A nanobody against a bacterial four-helix bundle protein

The starting design is a 118-residue nanobody modelled against the helical surface of a bacterial four-helix bundle protein. All structures and binding effects described here come from computational prediction, not from laboratory measurement.

Target sequence: MRSHKDLVAWQAARASALAIHRHADRHWSPQRAAAFDQIRRASLSVQLNIAEGYASGVGARCRFHLRVAHGSAVETTELLEFLEDLGGAVIGMIPLSIKVQGLTYMLWKKSRR

Starting nanobody sequence: EVQLVESGGGLVQAGGSLRLSCAASGSTSDLYVSRWYRQAPGKQRELVASIIGGRITMYVDSVKGRFTISRDNAENTLYLQMNSLKPEDTAVYYCWDRGFWNPDLYYWGQGTQVTVSS

This is the structural model for those sequences.
Amino acid sequence: MRSHKDLVAWQAARASALAIHRHADRHWSPQRAAAFDQIRRASLSVQLNIAEGYASGVGARCRFHLRVAHGSAVETTELLEFLEDLGGAVIGMIPLSIKVQGLTYMLWKKSRR
Amino acid sequence: EVQLVESGGGLVQAGGSLRLSCAASGSTSDLYVSRWYRQAPGKQRELVASIIGGRITMYVDSVKGRFTISRDNAENTLYLQMNSLKPEDTAVYYCWDRGFWNPDLYYWGQGTQVTVSS
């Protein structure tokens, strides 16, 4: 049975979200609480919107969800880069977040066909 | 094809305020992430503030509560309101923009000097 879990984009987004959530749990502080809240929401939003887009079938609803997934992926990378500049030791998670951006763009691009 | 031009820098006494502007021109419709950086003489360029989609703002600790980043999407202009300025804020300030669909394309401004005297 095929599902959104067969999508490389979903698998990458889920792996990114898990790594980010584990990091935020281990390294939580009052100084970083707002940034961690934002990045948890952004990273989770990617995988959730990929799943919602898949479930919507071909059409405008799918394209809407995939655009939202891509925007959340862009947001996730920016938050990681900002945290790294603050010394948050998140550099290892940045390459996967960039890959997720590319994969969500490719899904959205395909959904316009 | 995107050009960024900063303005609003100058000499100000400690405790004073300045508002920096960064006007974007050219193919600007894709721009999505904006940042201000600064570079003091002999030091590395450092991030100051970031804004995503005109709504999510982030600041380094040294400027929190004193600086406000904002963006006017209709005018394609990024702002940095700087209050309670200190001598250590003295630097060349640069704006930076990146696109929504093309995140590998990013643009730098030429910089504007801010000098805070005691």
């Amino acid at each position: 049975m095929r599902s959104h879990k067969d999508l490389v984009a979903w698998q990458a987004a889920r792996a990114s979200a898990l790594a980010i959530h584990r990091h935020a749990d281990r390294h939580w502080s009052p100084q970083r609480a707002a940034a961690f809240d934002q990045i948890r929401r952004a990273s989770l939003s990617v995988q959730l919107n990929i799943a919602e887009g898949y479930a919507s079938g071909v059409g405008a609803r799918c394209r809407f969800h995939l655009r939202v997934a891509h925007g959340s992926a862009v947001e996730t990378t920016e938050l990681l880069e900002f945290l790294e500049d603050l010394g948050g030791a998140v550099i290892g998670m940045i390459p996967l977040s960039i890959k997720v951006q590319g994969l969500t763009y490719m899904l959205w691009k395909k959904s316009r066909r | 094809e995107v050009q960024l031009v900063e303005s609003g820098g100058g000499l100000v006494q400690a405790g004073g305020s300045l508002r920096l502007s960064c006007a974007a021109s050219g193919s600007t419709s894709d721009l999505y992430v904006s940042r201000w950086y600064r570079q003091a003489p002999g030091k590395q360029r450092e991030l100051v503030a970031s804004i995503i989609g005109g709504r999510i703002t982030m600041y380094v600790d040294s400027v929190k509560g004193r600086f406000t980043i904002s963006r006017d999407n209709a005018e394609n202009t990024l702002y940095l309101q700087m209050n309670s300025l200190k001598p250590e804020d003295t630097a060349v300030y640069y704006c930076w923009d990146r696109g929504f669909w093309n995140p590998d394309l990013y643009y730098w401004g030429q910089g504007t000097q801010v000098t805070v005297s005691s």

Residues are numbered sequentially along each chain, without an antibody numbering scheme. The binder's CDR1 rests on target Val74 and Glu78, with its Arg35 pairing with Glu78 and Glu81. CDR2 covers target Glu75, Glu78, Leu79 and Phe82, while framework Leu47 and Val60 reach Phe82, Asp85 and Leu86. In CDR3, Phe100 and Trp101 lie against target Arg67 and His70, Trp101 also meets Tyr105 and Trp108, Arg98 pairs with Glu81, and Pro103 touches Gln101. Each variant carries one or more swaps in the binder and is compared with the incumbent, the best design up to that point.

The combination of p.Arg55His, p.Met58Leu and p.Phe100Met is predicted to be favorable for binding. In CDR2, His55 replaces a salt bridge to target Glu75 with a hydrogen bond, and Leu58 keeps the hydrophobic contact with Leu79 and Phe82. In CDR3, Met100 lies against target Arg67, His70 and Gly71 as phenylalanine did, preserving the backbone hydrogen bond to His70. Binder Tyr32 gains contact with Gly71 and Ile56 with Leu79, while Ser50 leaves Glu78 and Phe82. No single swap can be credited, and all three pass into the new incumbent.

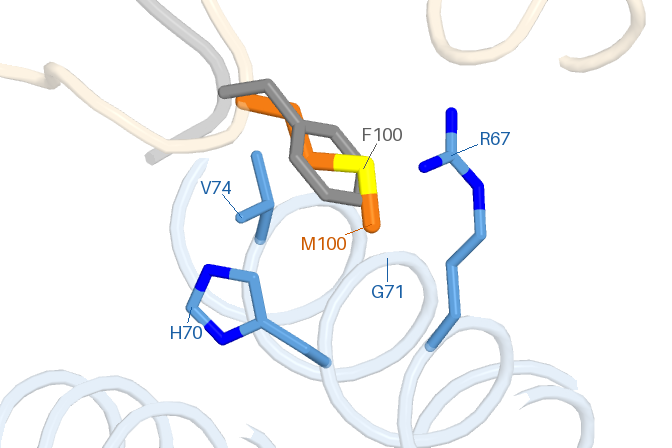
The p.Phe100Met swap beside target Arg67, His70, Gly71 and Val74, with the old side chain gray, the new one orange and target residues blue. Here and below, any dashes link polar atoms that lie close in one sampled model; the discussion ignores those that don't recur across predictions.

In the presence of p.Trp101Lys, predicted binding appears greatly diminished. The CDR3 tryptophan spans target Arg67, His70, Tyr105 and Trp108, whereas the lysine variant cannot be placed reliably. Lysine probably lacks the flat surface this largely aromatic patch needs, and its charge may be unwelcome near Arg67.

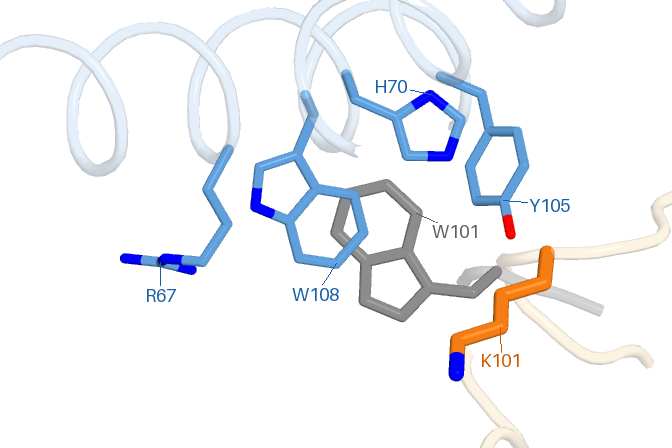
Position 101 with p.Trp101Lys, among target Arg67, His70, Tyr105 and Trp108.

The binder next receives p.Val33His, p.Tyr59Thr and p.Trp101Ser, and the computed outcome is a large decline. In the incumbent, CDR1 Val33 sits against target Glu78, CDR2 Tyr59 only grazes Phe82, and Trp101 covers the aromatic patch. The variant has no dependable binding geometry. Loss of the tryptophan is a plausible cause, although the swaps cannot be separated.

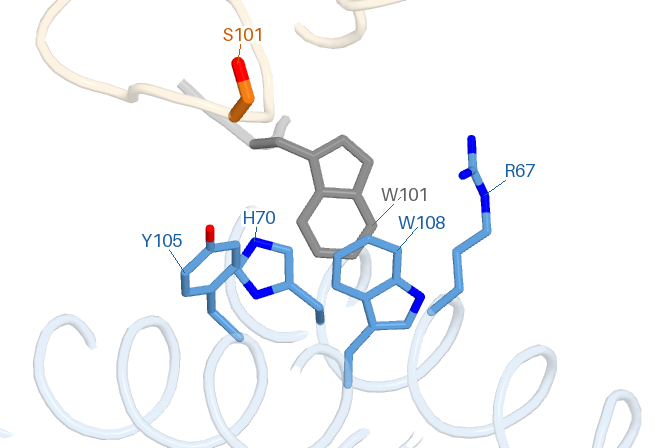
The p.Trp101Ser swap laid onto the earlier design's pose, with target Arg67, His70, Tyr105 and Trp108.

For p.Trp101Phe, the modelled effect on binding is unfavorable. Phenylalanine reaches the same target residues as tryptophan (Arg67, His70, Tyr105 and Trp108), so the contacts alone do not explain the decline. Its single ring may cover the patch less fully than the larger indole.

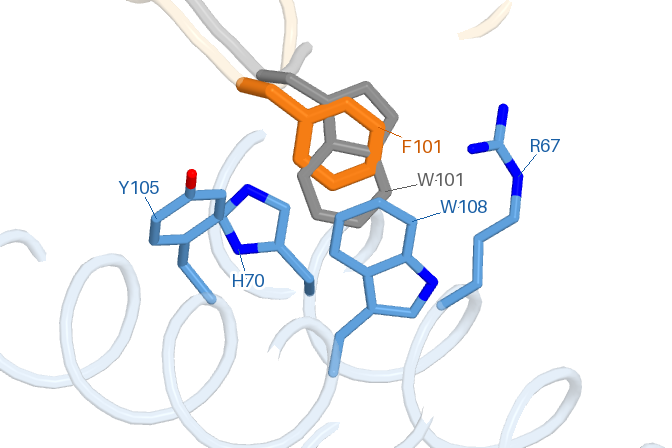
Close-up of p.Trp101Phe with target Arg67, His70, Tyr105 and Trp108.

Following p.Ile56Leu, the binder is expected to bind more weakly. This CDR2 residue retains its contacts with target Glu75 and Leu79 and adds Gln38, which offers no evident reason for the loss. Isoleucine branches closer to the backbone, and that shape may fit better here.

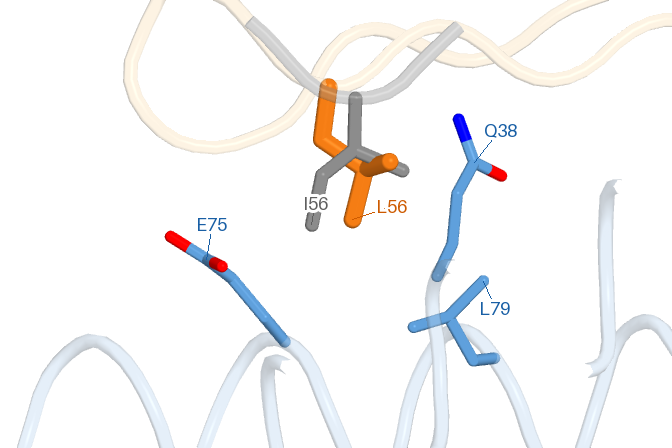
The p.Ile56Leu swap next to target Gln38, Glu75 and Leu79.

The swap p.Asp30Glu is favorable for predicted binding. Asp30 in CDR1 has no stable partner, whereas Glu30 forms a salt bridge with target Arg67. The extra methylene probably brings the same negative charge within reach. A salt bridge that binder Arg98 makes with Glu78 in the incumbent disappears, but Glu30 is carried forward.

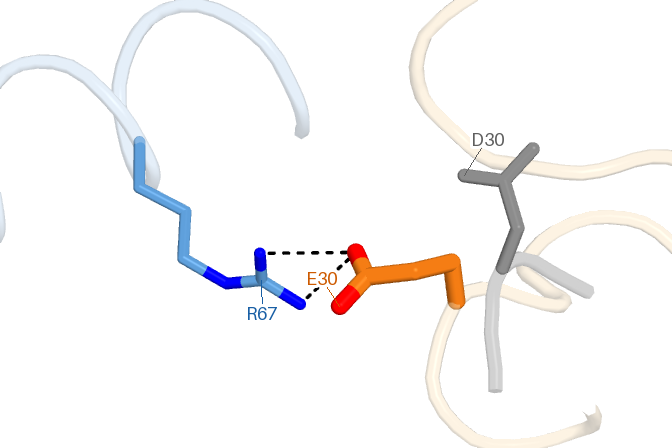
Close-up of p.Asp30Glu and target Arg67.

With p.Arg98Lys present, modelled binding appears essentially unaffected. Arg98 in CDR3 now only brushes target Val74 and Gln101, while lysine forms a salt bridge with Glu78. The added pair brings no clear benefit, perhaps because it barely repays the cost of displacing water from the charges. The incumbent keeps arginine.

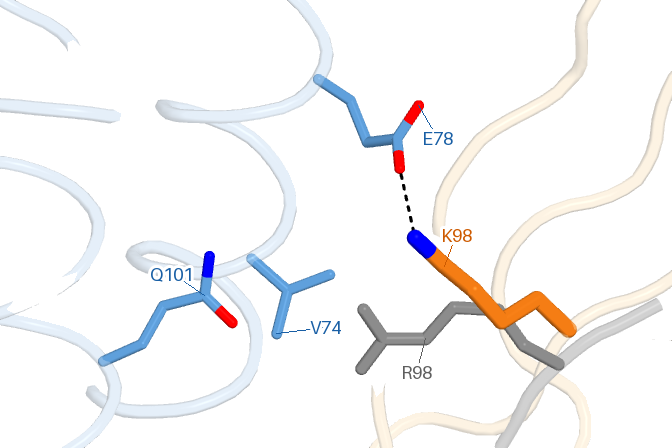
The p.Arg98Lys swap with target Val74, Glu78 and Gln101.

A change is made in CDR3, p.Met100Tyr, and the predicted outcome for binding is a steep decline. Methionine lies along target Arg67 and His70, with its backbone hydrogen-bonded to His70, but the tyrosine variant finds no convincing placement. Since phenylalanine occupied this site in the starting design, the added hydroxyl may be more troublesome than the ring.

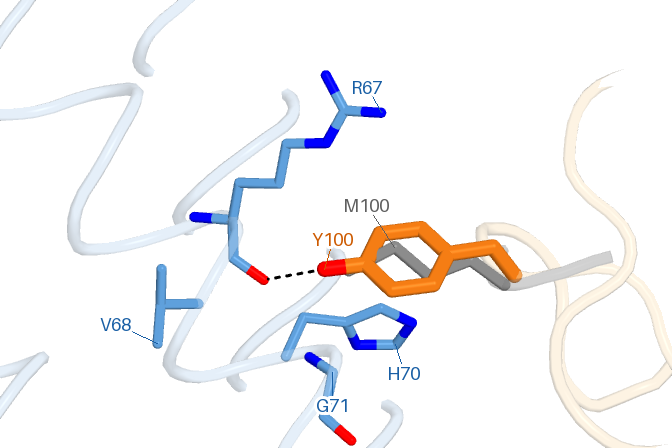
Position 100 with p.Met100Tyr, beside target Arg67, Val68, His70 and Gly71.

For p.Tyr32Asp, p.Ile56Val and p.Thr57Asp together, the computed effect on binding is strongly unfavorable. In the incumbent, CDR1 Tyr32 covers target Gly71, Val74 and Glu75 and hydrogen-bonds to Glu75. In CDR2, Ile56 meets Gln38, Glu75 and Leu79, and Thr57 skims Gln38. The variant's position on the target is unresolved. Losing nonpolar surface while adding two carboxylates near an acidic helix could explain this, but no swap is isolated.

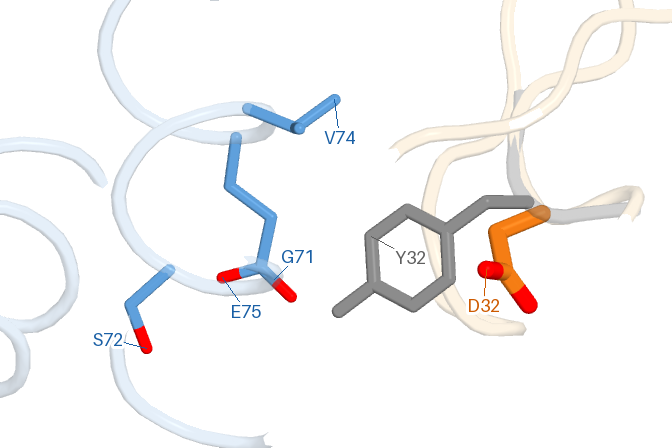
The p.Tyr32Asp swap laid onto the earlier design's pose, with target Gly71, Ser72, Val74 and Glu75.

After p.Val33Asn, the binder is predicted to bind much more weakly. Asparagine keeps valine's contact with target Glu78 and adds a hydrogen bond to it. Binder Arg35, Leu47 and Ile52 also gain contacts with Glu81, Phe82 and Leu79, respectively. However, the Glu30 salt bridge to Arg67 is lost, and Tyr32 leaves Gly71 and Val74. A small nonpolar residue here may be needed to seat CDR1.

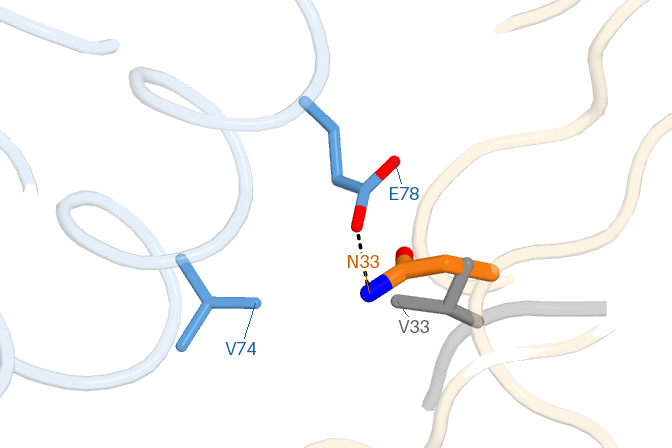
Close-up of p.Val33Asn with target Val74 and Glu78.

The swap p.Tyr32Asn is modelled as highly unfavorable for binding. Tyrosine supplies both a ring over target Gly71 and Val74 and a hydrogen bond to Glu75, and with asparagine no trustworthy complex emerges. The short amide can form hydrogen bonds but probably cannot cover the flat stretch of helix that glycine leaves open.

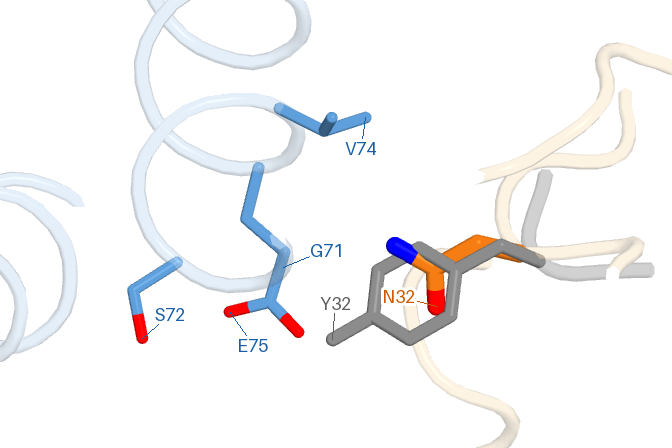
The p.Tyr32Asn swap facing target Gly71, Ser72, Val74 and Glu75.

In the presence of p.Trp101Tyr, computed binding appears sharply diminished. Tryptophan's contacts with target Arg67, His70, Tyr105 and Trp108 give way to an uncertain placement of the binder. As with phenylalanine, a single ring seems insufficient, and the hydroxyl may add a polar group that the patch accommodates poorly.

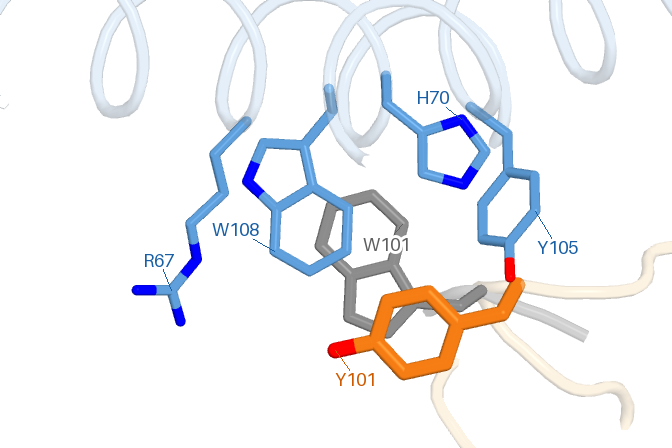
Close-up of p.Trp101Tyr among target Arg67, His70, Tyr105 and Trp108.

The binder is changed by p.Gly99Asp, and the expected outcome for binding is an improvement. Neither residue at this CDR3 position holds a lasting contact with the target, so the contacts do not account for the gain. Replacing flexible glycine might steady the loop that presents Met100 and Trp101. Asp99 joins the incumbent.

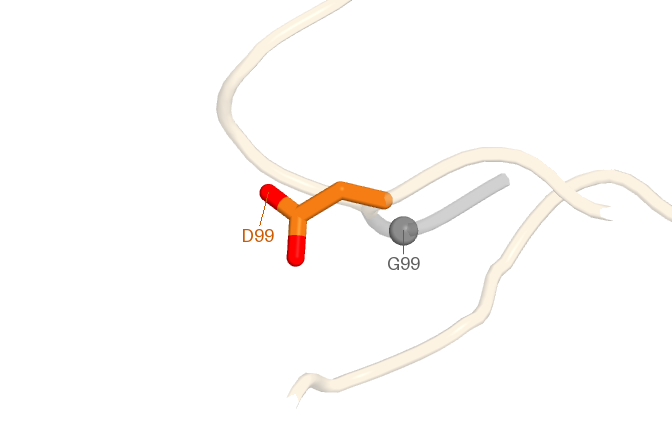
The p.Gly99Asp swap, with no target residue close enough to be drawn.

For p.Ile56Lys, the predicted effect on binding is very unfavorable. Lysine stays against target Glu75 and forms a salt bridge with it, but gives up isoleucine's contact with Leu79. Binder Tyr32 and His55 both lose their hydrogen bonds to Glu75. New contacts from binder Arg35 to Glu81, Ser50 to Glu78 and Arg98 to Val74 do not compensate. Together with the leucine result, this suggests that the site needs isoleucine's particular nonpolar shape.

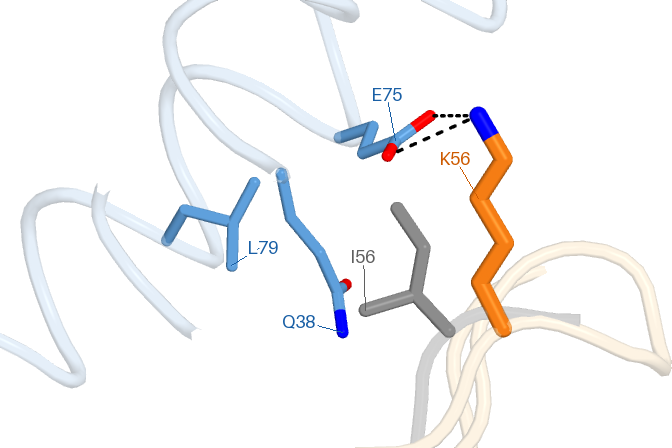
Position 56 with p.Ile56Lys, near target Gln38, Glu75 and Leu79.

Following p.Tyr32Ser, the binder is expected to bind far more weakly, and no reliable arrangement with the target is found. Serine retains a hydroxyl but is probably too short to reproduce tyrosine's hydrogen bond to target Glu75 or its cover of Gly71 and Val74. The asparagine and aspartate variants are consistent with this need for a ring and its reach.

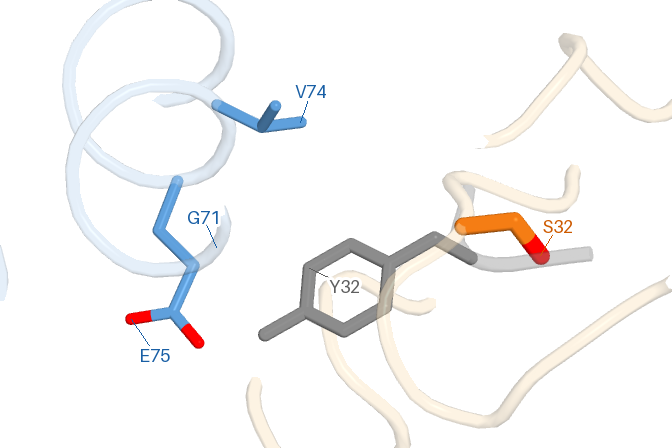
Close-up of p.Tyr32Ser with target Gly71, Val74 and Glu75.

The swap p.Arg35Asn is unfavorable for computed binding. Arg35 in CDR1 forms a salt bridge with target Glu78, whereas asparagine has no persistent contact. The shorter, neutral side chain presumably lacks both the reach and the charge to engage this acidic part of the helix.

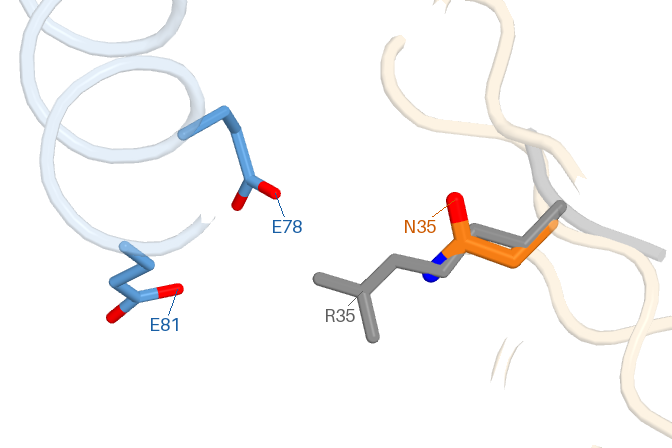
The p.Arg35Asn swap opposite target Glu78 and Glu81.

With p.Trp101Thr present, predicted binding appears heavily diminished. Threonine still touches target Tyr105 and Trp108 but loses Arg67 and His70, apparently being too small to span the patch. Binder Arg35 and Arg98 gain salt bridges to Glu81 and Glu78, respectively, without offsetting the loss.

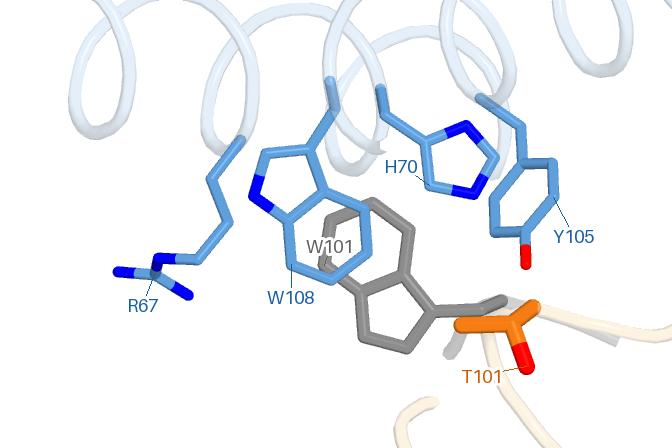
Close-up of p.Trp101Thr with target Arg67, His70, Tyr105 and Trp108.

A change is made to the binder, p.Met100Gln, and the modelled outcome for binding is a large decline. Methionine rests against target Arg67 and His70, while the glutamine variant does not settle into a credible position. The two side chains are similar in length, so this result and the tyrosine one suggest that a polar tip is poorly tolerated.

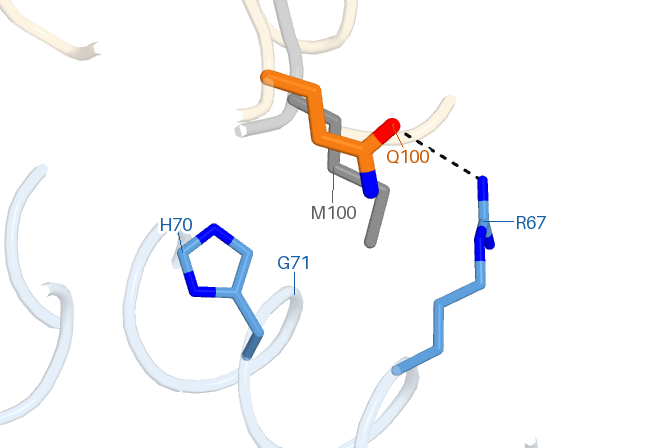
The p.Met100Gln swap beside target Arg67, His70 and Gly71.

For p.Trp101Tyr, now on the incumbent carrying Asp99, the predicted effect on binding is again strongly unfavorable. This time the tyrosine can be placed, touching target His70, Tyr105 and Trp108 but missing Arg67. As with the other replacements, the likely shortfall is incomplete coverage of the surface that tryptophan spans.

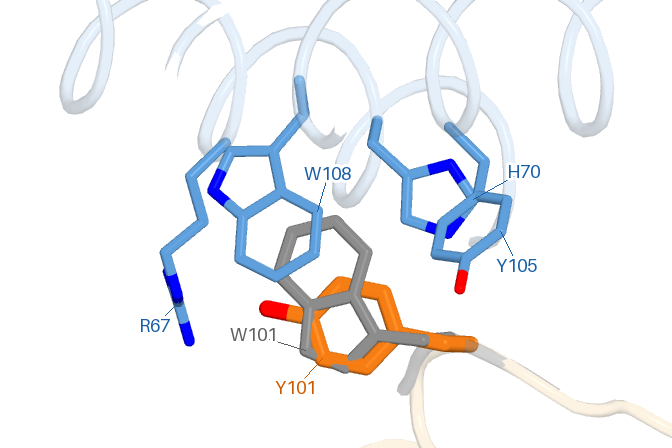
The p.Trp101Tyr swap shown against target Arg67, His70, Tyr105 and Trp108.

The best design overall carries p.Asp30Glu, p.Arg55His, p.Met58Leu, p.Gly99Asp and p.Phe100Met. Its predicted binding is far better than that of the starting design, and its interface is modelled with confidence.

Final nanobody sequence: EVQLVESGGGLVQAGGSLRLSCAASGSTSELYVSRWYRQAPGKQRELVASIIGGHITLYVDSVKGRFTISRDNAENTLYLQMNSLKPEDTAVYYCWDRDMWNPDLYYWGQGTQVTVSS

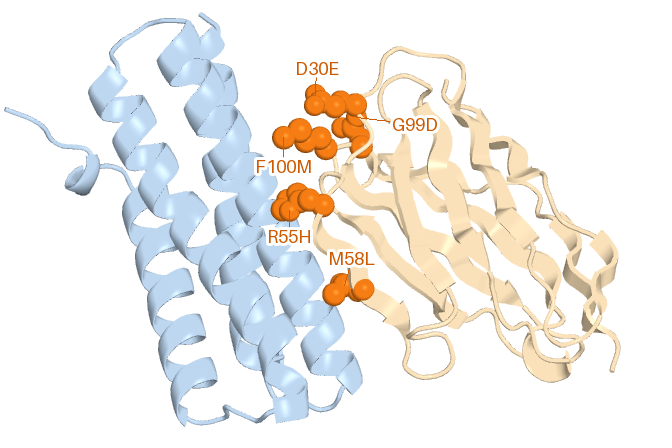
The whole final complex, with the target pale blue, the binder pale orange and side chains that differ from the start as orange spheres.

The predictions favor a binder that covers the target's helices with well-fitted aromatic and nonpolar side chains. They call for tryptophan at binder position 101, spanning target Arg67, His70, Tyr105 and Trp108, and a nonpolar residue such as methionine at 100, with a backbone hydrogen bond to His70. Position 32 needs tyrosine to cover target Gly71 and Val74 and reach Glu75. Compact Val33 suits Glu78, and Ile56 suits Glu75 and Leu79. Binder Ile52, His55 and Leu58 complete the contact from Glu75 to Phe82, although none is tested alone.

Charge is favored where it has the reach to find a partner, as with binder Glu30 to target Arg67 and binder Arg35 to target Glu78. Aspartate is also preferred over glycine at 99, despite making no steady contact. The predictions argue against smaller side chains at 32 and 101, polar tips at 100, and trading the nonpolar fit at 33 or 56 for a new hydrogen bond or salt bridge.